The target is a cation transporter from Odoribacter laneus, or possibly one domain of it; proteins of this class move positively charged ions across membranes. The binder is a minibinder of 74 residues. Every structure and every outcome here is a prediction model's opinion of the interface; nothing has been measured at the bench.

Target sequence: MDYVATVYEGGAFATGENSSKPTGGCCEKPAEGVATVCFKAAQMGCGGCVAKVQNNMKTEAGVKNIVCDLPTKSVKIEYDPTVTDVDKLKEGFQKFEYVVTQYYPEENMAYVFFQANQIHCGGCARMVREKIGAEPGVKEVTVCLSTKVVCIAYDAKVSSVEKLVEEFKKFNYEVTECYN

Starting design: QLIELLRFILDVSINKGMSPKNFKKIFKKFFNKFKSKSDIKKAKKILKKEAKKNPSYKEAIEEVIEYLDKKEKA

Computed backbone of the complex, before any changes:
């Protein structure tokens, strides 16, 4: 994963769907063609309903992938943000009389942003992602080289800010939360 | 610096689909670090631009802008 100023390109978040610009840590997302949204579709009550959702929404402009989860009545859509948007996707559901609401599965995930001034290069960033990403409960690690900030998405039932700080200390990194 | 960090935090939050509730929480904490009126004005410009790009976050962003307005006047 080549890092000029951002390290988003190594995973679904870390640039798998979009990248920050390499210059100065500017985070304006280029139009890369992959974004993600989750909907609750209360009307999706059976396997036939799942098929109806998939068949109708796969033909919507810009849709790249659809994952339905029947027990939670949720629909995850990957789409090209240069072609469509969340509002247009909602209109797509309305064409076959589905009323959906956007929901954010990450609502149950905790996020912490650490200042890690010892990060100087892509090699340091890769090491941080590998070591911290291997910790129980950590779902994603994103490093911004220009600011030396690490974003960690984690399951707060399994890990904590304190546990993550201790894990950094094991490889001699001293980190502080960016906002206190 | 604070503006560069703001851009990174915005990109992470929006592109990974962070909930508006978590968005508001994180940005209100982050903006406690903003003390300069110049930095606050720059942050509001960036947030307003982002709200136009991402209408699903418009209400959450507007709440964060209101927080900054109150901080600027305090």
């Amino acid at each position: 994963m080549d890092y000029v100023a951002t390290v988003y390109e190594g995973g679904a978040f870390a640039t798998g769907e979009n990248s920050s610009k390499p210059t100065g840590g500017c985070c304006e997302k280029p139009a890369e063609g992959v974004a993600t949204v989750c909907f609750k579709a209360a009307q999706m009550g059976c396997g036939g309903c799942v098929a109806k959702v998939q068949n109708n929404m796969k033909t919507e402009a810009g849709v790249k992938n659809i994952v339905c989860d029947l027990p939670t009545k949720s629909v995850k859509i990957e789409y090209d943000p240069t072609v469509t948007d969340v509002d247009k996707l909602k209109e797509g559901f309305q064409k076959f009389e589905y009323v959906v609401t956007q929901y954010y599965p990450e609502e149950n995930m905790a996020y912490v942003f650490f200042q890690a001034n010892q990060i100087h290069c892509g090699g340091c960033a890769r090491m941080v992602r590998e070591k911290i990403g291997a910790e129980p409960g950590v779902k994603e690690v994103t490093v911004c080289l220009s600011t030396k900030v690490v974003c960690i998405a984690y399951d707060a039932k399994v890990s904590s800010v304190e546990k993550l700080v201790e894990e950094f200390k094991k490889f001699n990194y001293e980190v502080t939360e960016c906002y206190n | 610096q604070l503006i560069e960090l703001l851009r990174f935090i915005l990109d992470v939050s929006i592109n990974k689909g962070m909930s508006p509730k978590n968005f508001k929480k994180i940005f209100k904490k982050f903006f406690n670090k903003f003390k300069s009126k110049s930095d606050i004005k720059k942050a509001k410009k960036i947030l307003k631009k982002e709200a136009k790009k991402n209408p699903s976050y418009k209400e959450a962003i507007e709440e964060v802008i209101e927080y900054l307005d109150k901080k600027e006047k305090a």

The starting design is a small helical protein that meets the target mainly through helix 1 and the first half of helix 2. Helix 1 supplies the greasy center. The binder's F8 lies against the target's F113, T142, C144, V149 and C151, a mostly nonpolar patch on its strands, while I9 and V12 also reach F113. Polar contacts sit toward the ends of the helix: the binder's E4 hydrogen-bonds to the target's S146, and K16 forms a salt bridge with E140. In the loop after helix 1, M18 meets the target's Y111 and S19 meets Y104. On helix 2, I26 touches F113, K29 and F30 rest on Y179, and K33 hydrogen-bonds to the backbone of C178. Helix 3 makes no steady contact.

## Step 1: K48R

Scored K48R. Predicted verdict: neutral. The starting design stays the running best. K48 is on the binder's helix 3, away from the target, and neither the lysine nor the arginine has a steady partner there. The mutation also keeps the positive charge, so an unchanged prediction is what one would expect.

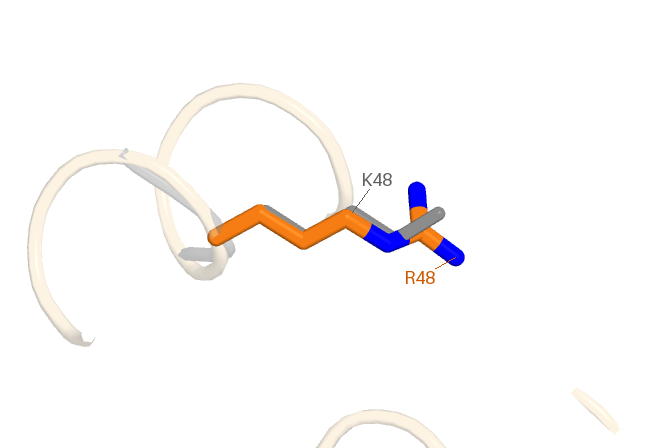
Close-up of K48R, with the old side chain in gray and the new one in orange; target residues would be blue, but none is close enough to be drawn. Each close-up shows one of several predicted models, with close polar atoms joined by dashes; the discussion ignores those that don't recur across predictions.

## Step 2: K49F

Looking at K49F, the predicted binding verdict is neutral, and the mutation is not kept. This is the next position along helix 3. A charged side chain becomes a large aromatic one, yet phenylalanine finds no steady target contact either. The predicted pose shifts, without a change in ranking. An aromatic ring probably helps only where it has a surface to cover.

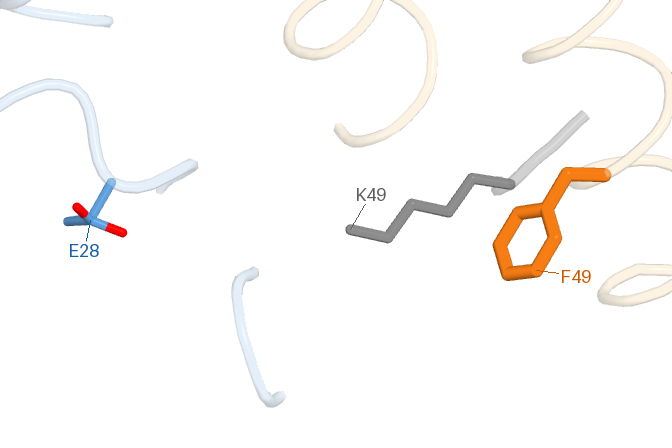
Close-up of K49F, with the target's E28 drawn.

## Step 3: R7L and N15Q

Flagging R7L and N15Q together: predicted to be probably indistinguishable from the running best, which stays as it was. Both residues are on helix 1. R7 rests against the target's C26, and the shorter, uncharged leucine gives that up. N15 starts with no steady contact; as glutamine it lies against the target's P30, and its backbone hydrogen-bonds to T36. One contact goes and others arrive, but the pair can't show what either mutation does alone.

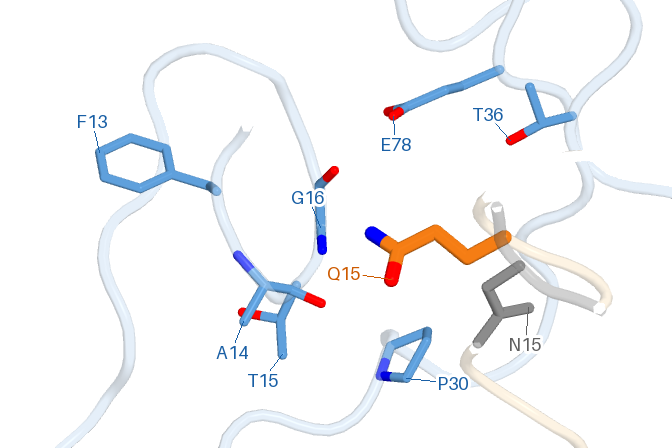
Close-up of N15Q, with the target's F13, A14, T15, G16, P30, T36 and E78 drawn.

## Step 4: R7M

Predicted affinity after R7M stands level with that of the running best, so R7 remains. Methionine is long and flexible but uncharged, and it too loses the contact with the target's C26. Since nothing else changes in the listed contacts, the arginine's touch on C26 probably contributes little to the prediction.

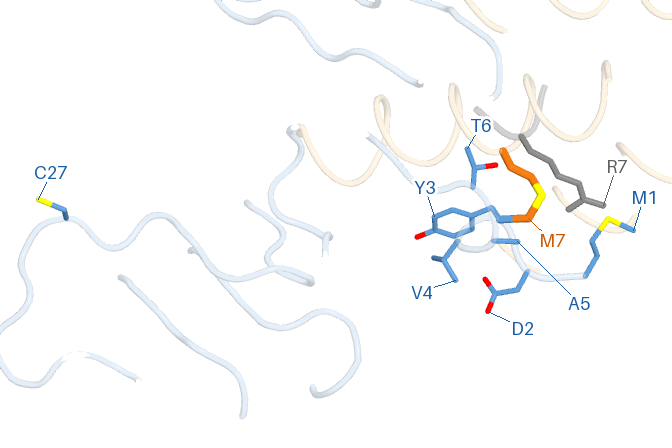
Close-up of R7M, with the target's M1, D2, Y3, V4, A5, T6 and C27 drawn.

## Step 5: K49N

It would seem that K49N leaves predicted affinity for the target where it was, and K49 is retained. Asparagine is shorter, polar and uncharged, and like the lysine it has no steady partner. Elsewhere, the binder's Y57 picks up the target's Y104 while F8 loses T142. With K49F also level, this position looks tolerant, probably because it sits off the interface.

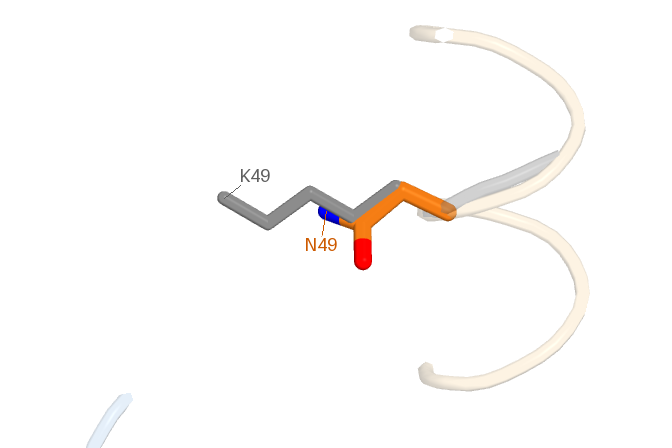
Close-up of K49N, with no target residue close enough to be drawn.

## Step 6: K29W

Predicted affinity for the target after K29W: reduced. The mutation is dropped. K29 is on helix 2, lying along the target's Y179. Tryptophan turns to F113 instead, and the pose shifts. The binder's L5 gains Y179, but E4 loses its hydrogen bond to S146, and K33 loses both its contact with C178 and its hydrogen bond to that residue's backbone. The likeliest reading is that so bulky a ring can't take lysine's place without disturbing its neighbors.

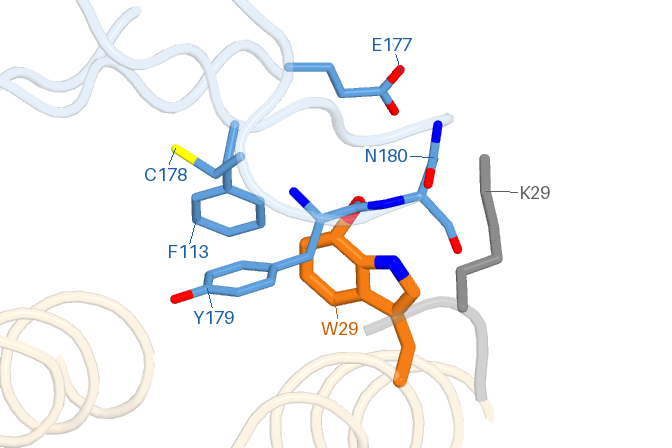
Close-up of K29W, with the target's F113, E177, C178, Y179 and N180 drawn.

## Step 7: E4S

Scored E4S. Predicted verdict: neutral, and E4 stays. Near the start of helix 1, E4 hydrogen-bonds to the target's S146 and rests on S146 and T147. Serine is too short to keep this up; only a faint touch on T147 survives. The prediction doesn't suffer, so this hydrogen bond, at the edge of the interface, is probably worth little by itself.

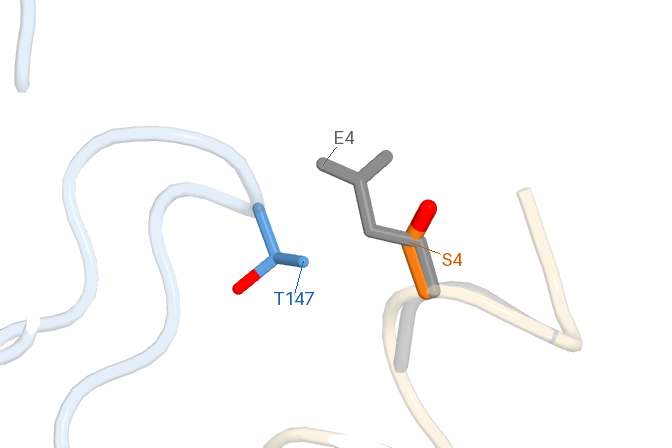
Close-up of E4S, with the target's T147 drawn.

## Step 8: N22Q

Looking at N22Q, the predicted binding verdict is favorable, and the mutation is carried forward into a new running best. N22, early in helix 2, only grazes the target's E106, E107 and M109. Glutamine has the same amide group on a longer arm. It hydrogen-bonds to the backbone of M109 and lies against Y111, while the pose as a whole shifts. The extra reach is a plausible source of the gain.

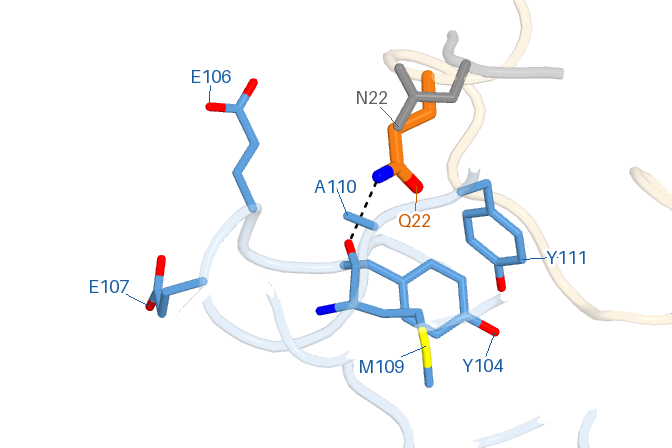
Close-up of N22Q, with the target's Y104, E106, E107, M109, A110 and Y111 drawn.

## Step 9: K29R

Flagging K29R: predicted to be probably looser than the running best. K29 stays. Arginine keeps the positive charge and still rests on the target's Y179, but the pose shifts. The listed contacts don't explain the loss. Together with K29W, it suggests that this spot is particular about more than charge.

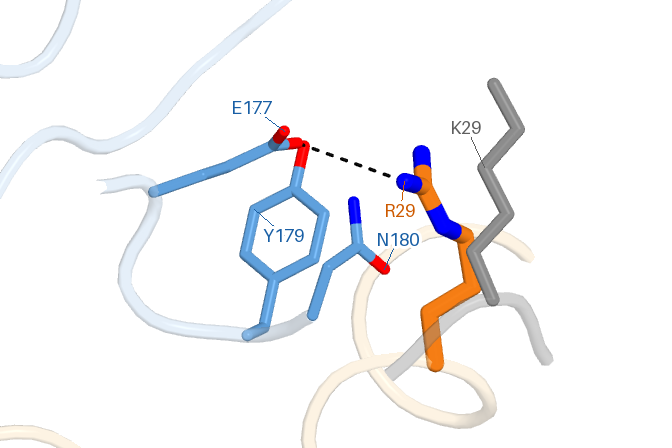
Close-up of K29R, with the target's E177, Y179 and N180 drawn.

## Step 10: S19W

Predicted affinity after S19W stands below that of the running best, so S19 is kept. S19 is in the loop between helices 1 and 2, where it meets the target's Y104. Tryptophan loses that contact, only skims P105 and E107, and comes with a shifted pose. The loop probably has little room for such a large side chain.

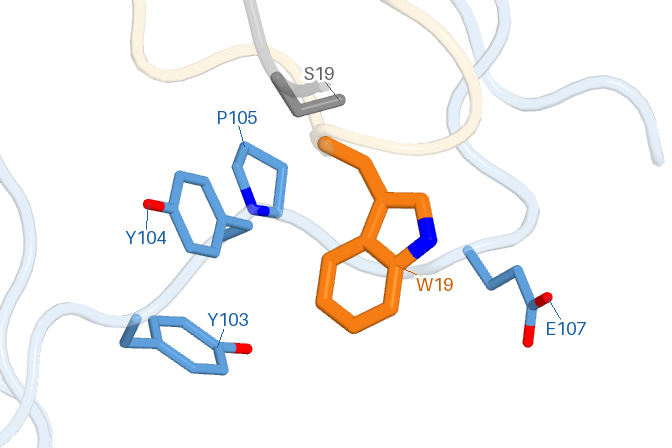
Close-up of S19W, with the target's Y103, Y104, P105 and E107 drawn.

## Step 11: L5Y

It would seem that L5Y leaves predicted affinity for the target lower, and L5 remains. On helix 1, L5 lies against the target's T147 and V149. Tyrosine keeps both and adds a hydrogen bond to Q115, which looks like a gain on paper. However, the neighboring E4 loses its hydrogen bond to S146 and its contact with T147. E4S came out level on an earlier background, so that loss may not be the whole story.

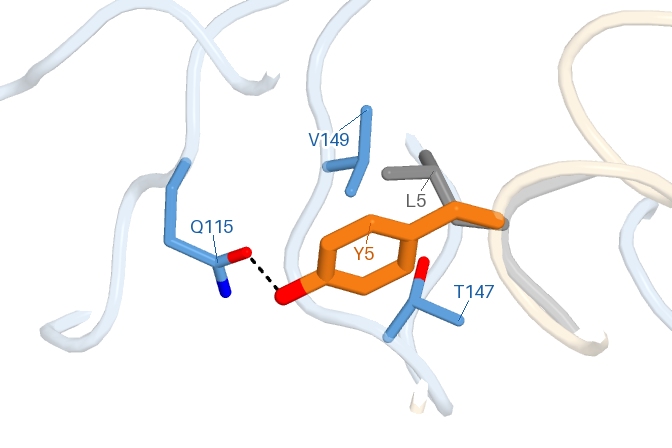
Close-up of L5Y, with the target's Q115, T147 and V149 drawn.

## Step 12: P20N and Q22M

Predicted affinity for the target after P20N and Q22M together: sharply reduced. Neither is kept. Both sit at the start of helix 2. P20 has no steady contact in this running best, and N20 has none either. M22 can't replace Q22's hydrogen bond to the backbone of the target's M109, and only grazes E106 and Y111. S19 loses Y104 and the pose shifts. Losing the glutamine's polar group may matter, but the two mutations were not separated.

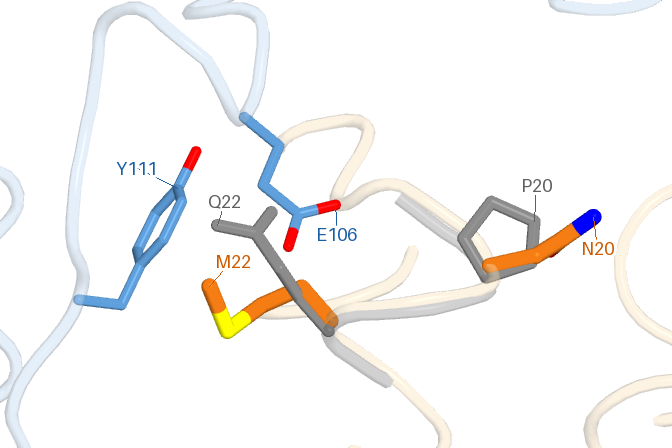
Close-up of Q22M and P20N, with the target's E106 and Y111 drawn.

## Step 13: I26V

Scored I26V. Predicted verdict: loss. I26 stays. In the middle of helix 2, I26 lies against the target's aromatic Y111 and F113. Valine is just one carbon smaller, yet it loses Y111 and keeps only a light touch on F113. The missing nonpolar bulk probably accounts for the drop.

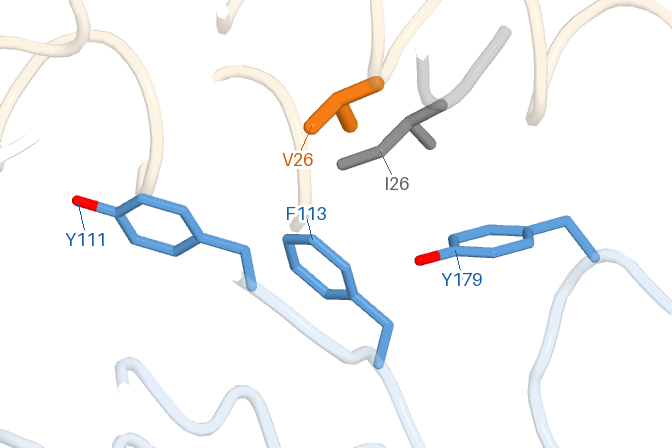
Close-up of I26V, with the target's Y111, F113 and Y179 drawn.

## Step 14: L5R and S19E

Looking at L5R and S19E together, the predicted binding verdict is neutral, and neither is carried forward. R5 hydrogen-bonds to the target's Q115 and keeps T147 and V149; E19 loses Y104. The pose shifts: N15's backbone gains a hydrogen bond to T101 and K16 gains Y111, while E4 loses S146 and T147 and F8 loses F113. Gains and losses may offset each other, but the pair hides each mutation's share.

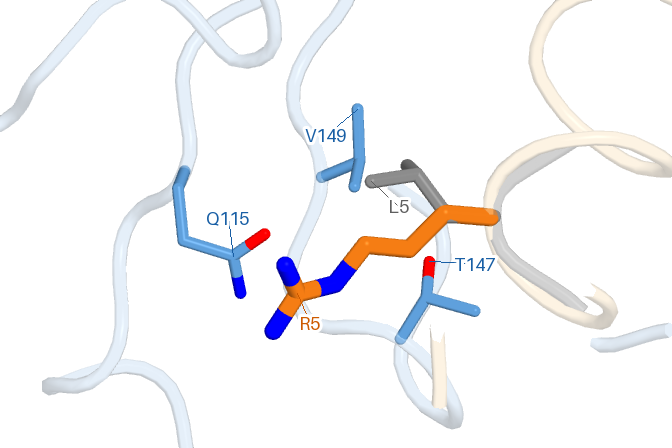
Close-up of L5R, with the target's Q115, T147 and V149 drawn.

## Step 15: F8Y

Flagging F8Y: predicted to be probably looser than the running best, so F8 stays. F8 is at the greasy center of helix 1, against the target's F113, T142, C144 and V149. Tyrosine keeps only C144 and V149. The pose shifts, E4 loses its hydrogen bond to S146, and I26 loses F113, though K16 gains Y111. The added hydroxyl is probably unwelcome in so nonpolar a place.

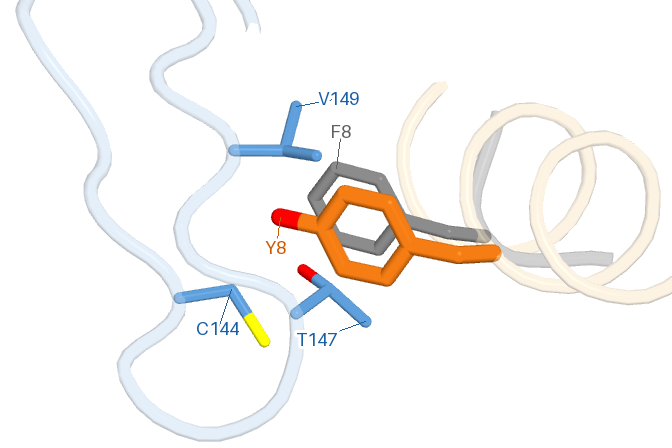
Close-up of F8Y, with the target's C144, T147 and V149 drawn.

## Step 16: I9M and K16R

Predicted affinity after I9M and K16R together stands above that of the running best, and both are carried forward. M9 keeps I9's contact with the target's F113. At the end of helix 1, R16 keeps the salt bridge with E140 and adds a hydrogen bond to T6, while its backbone hydrogen-bonds to Y111. Arginine's extra hydrogen-bonding capacity is a plausible contributor, but the two mutations were never tried apart.

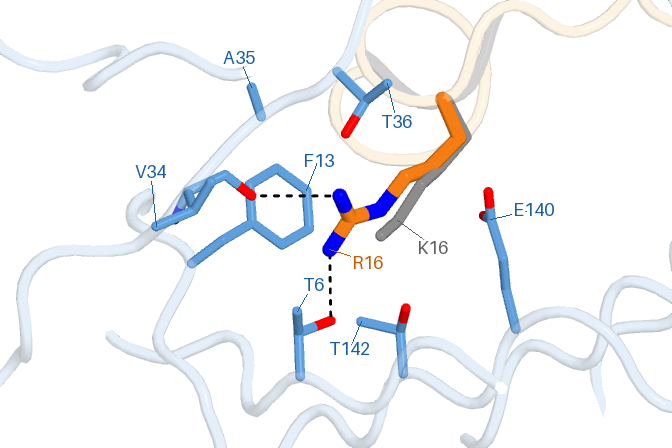
Close-up of K16R, with the target's T6, F13, V34, A35, T36, E140 and T142 drawn.

## Step 17: L5K

It would seem that L5K leaves predicted affinity for the target higher, and it joins the running best. Lysine gives up L5's contact with the target's C178, keeps T147 and V149, and hydrogen-bonds to Q115. That bond can't be the full explanation, since Y5 made it too and fared worse. One difference is that E4's contacts, lost with both Y5 and R5, are not disturbed here.

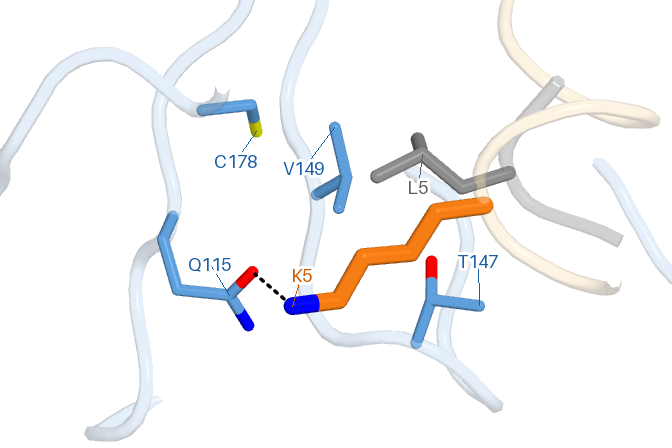
Close-up of L5K, with the target's Q115, T147, V149 and C178 drawn.

## Step 18: Y67V

Predicted affinity for the target after Y67V: unchanged. Y67 is kept. It is on helix 4 and has no steady target contact, nor does the smaller valine. R16 gains a contact with the target's T101, with no visible benefit. As on helix 3, a side chain that doesn't meet the target probably has little direct say.

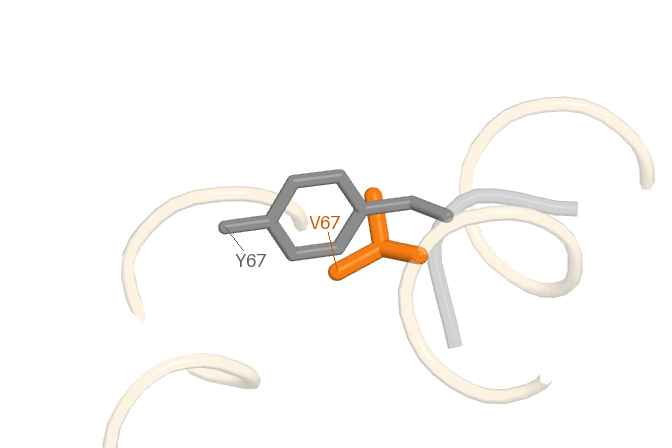
Close-up of Y67V, with no target residue close enough to be drawn.

## The final design

The overall best is the starting design with N22Q, I9M, K16R and L5K, and it is predicted to bind far better than the start.

Final design: QLIEKLRFMLDVSINRGMSPKQFKKIFKKFFNKFKSKSDIKKAKKILKKEAKKNPSYKEAIEEVIEYLDKKEKA

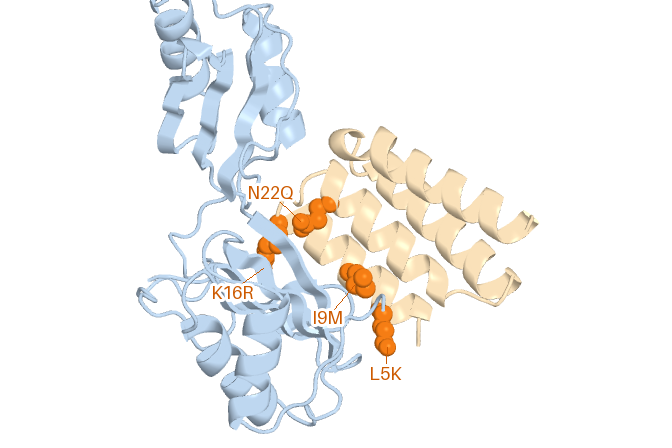
The whole final complex, with the target in pale blue, the binder in pale orange, and the side chains that differ from the start as orange spheres.

## What this target wants from a binder

The predictions favor a nonpolar core on helix 1 and helix 2, facing the target's F113, Y111, C144 and V149. Position 8 wants phenylalanine, without tyrosine's hydroxyl. Position 26 wants the full bulk of isoleucine; valine falls short. Methionine works at position 9, though its benefit over isoleucine was never isolated.

Around that core they favor polar side chains with enough reach. At position 22, glutamine beats asparagine, and in the final model it hydrogen-bonds to the backbone of the target's Y111. At position 16, a positive charge suits the target's E140, and arginine may improve on lysine, with the doubt that it arrived alongside I9M. At position 5, lysine is favored over leucine, while tyrosine does worse; arginine was tried only alongside S19E, and came out level. Position 29 should stay lysine, since both tryptophan and arginine lose ground beside the target's Y179.

Avoid a bulky tryptophan in the loop at position 19. Be wary of changing positions 20 and 22 together, as P20N with Q22M gave the steepest predicted drop. Positions 48, 49 and 67, away from the target, offer little to gain from the substitutions tried, and R7 and E4 can be replaced without a predicted penalty, at least in the starting design.

The broader lesson is that a new contact is not a gain by itself: a mutation also has to leave its neighbors' contacts in place.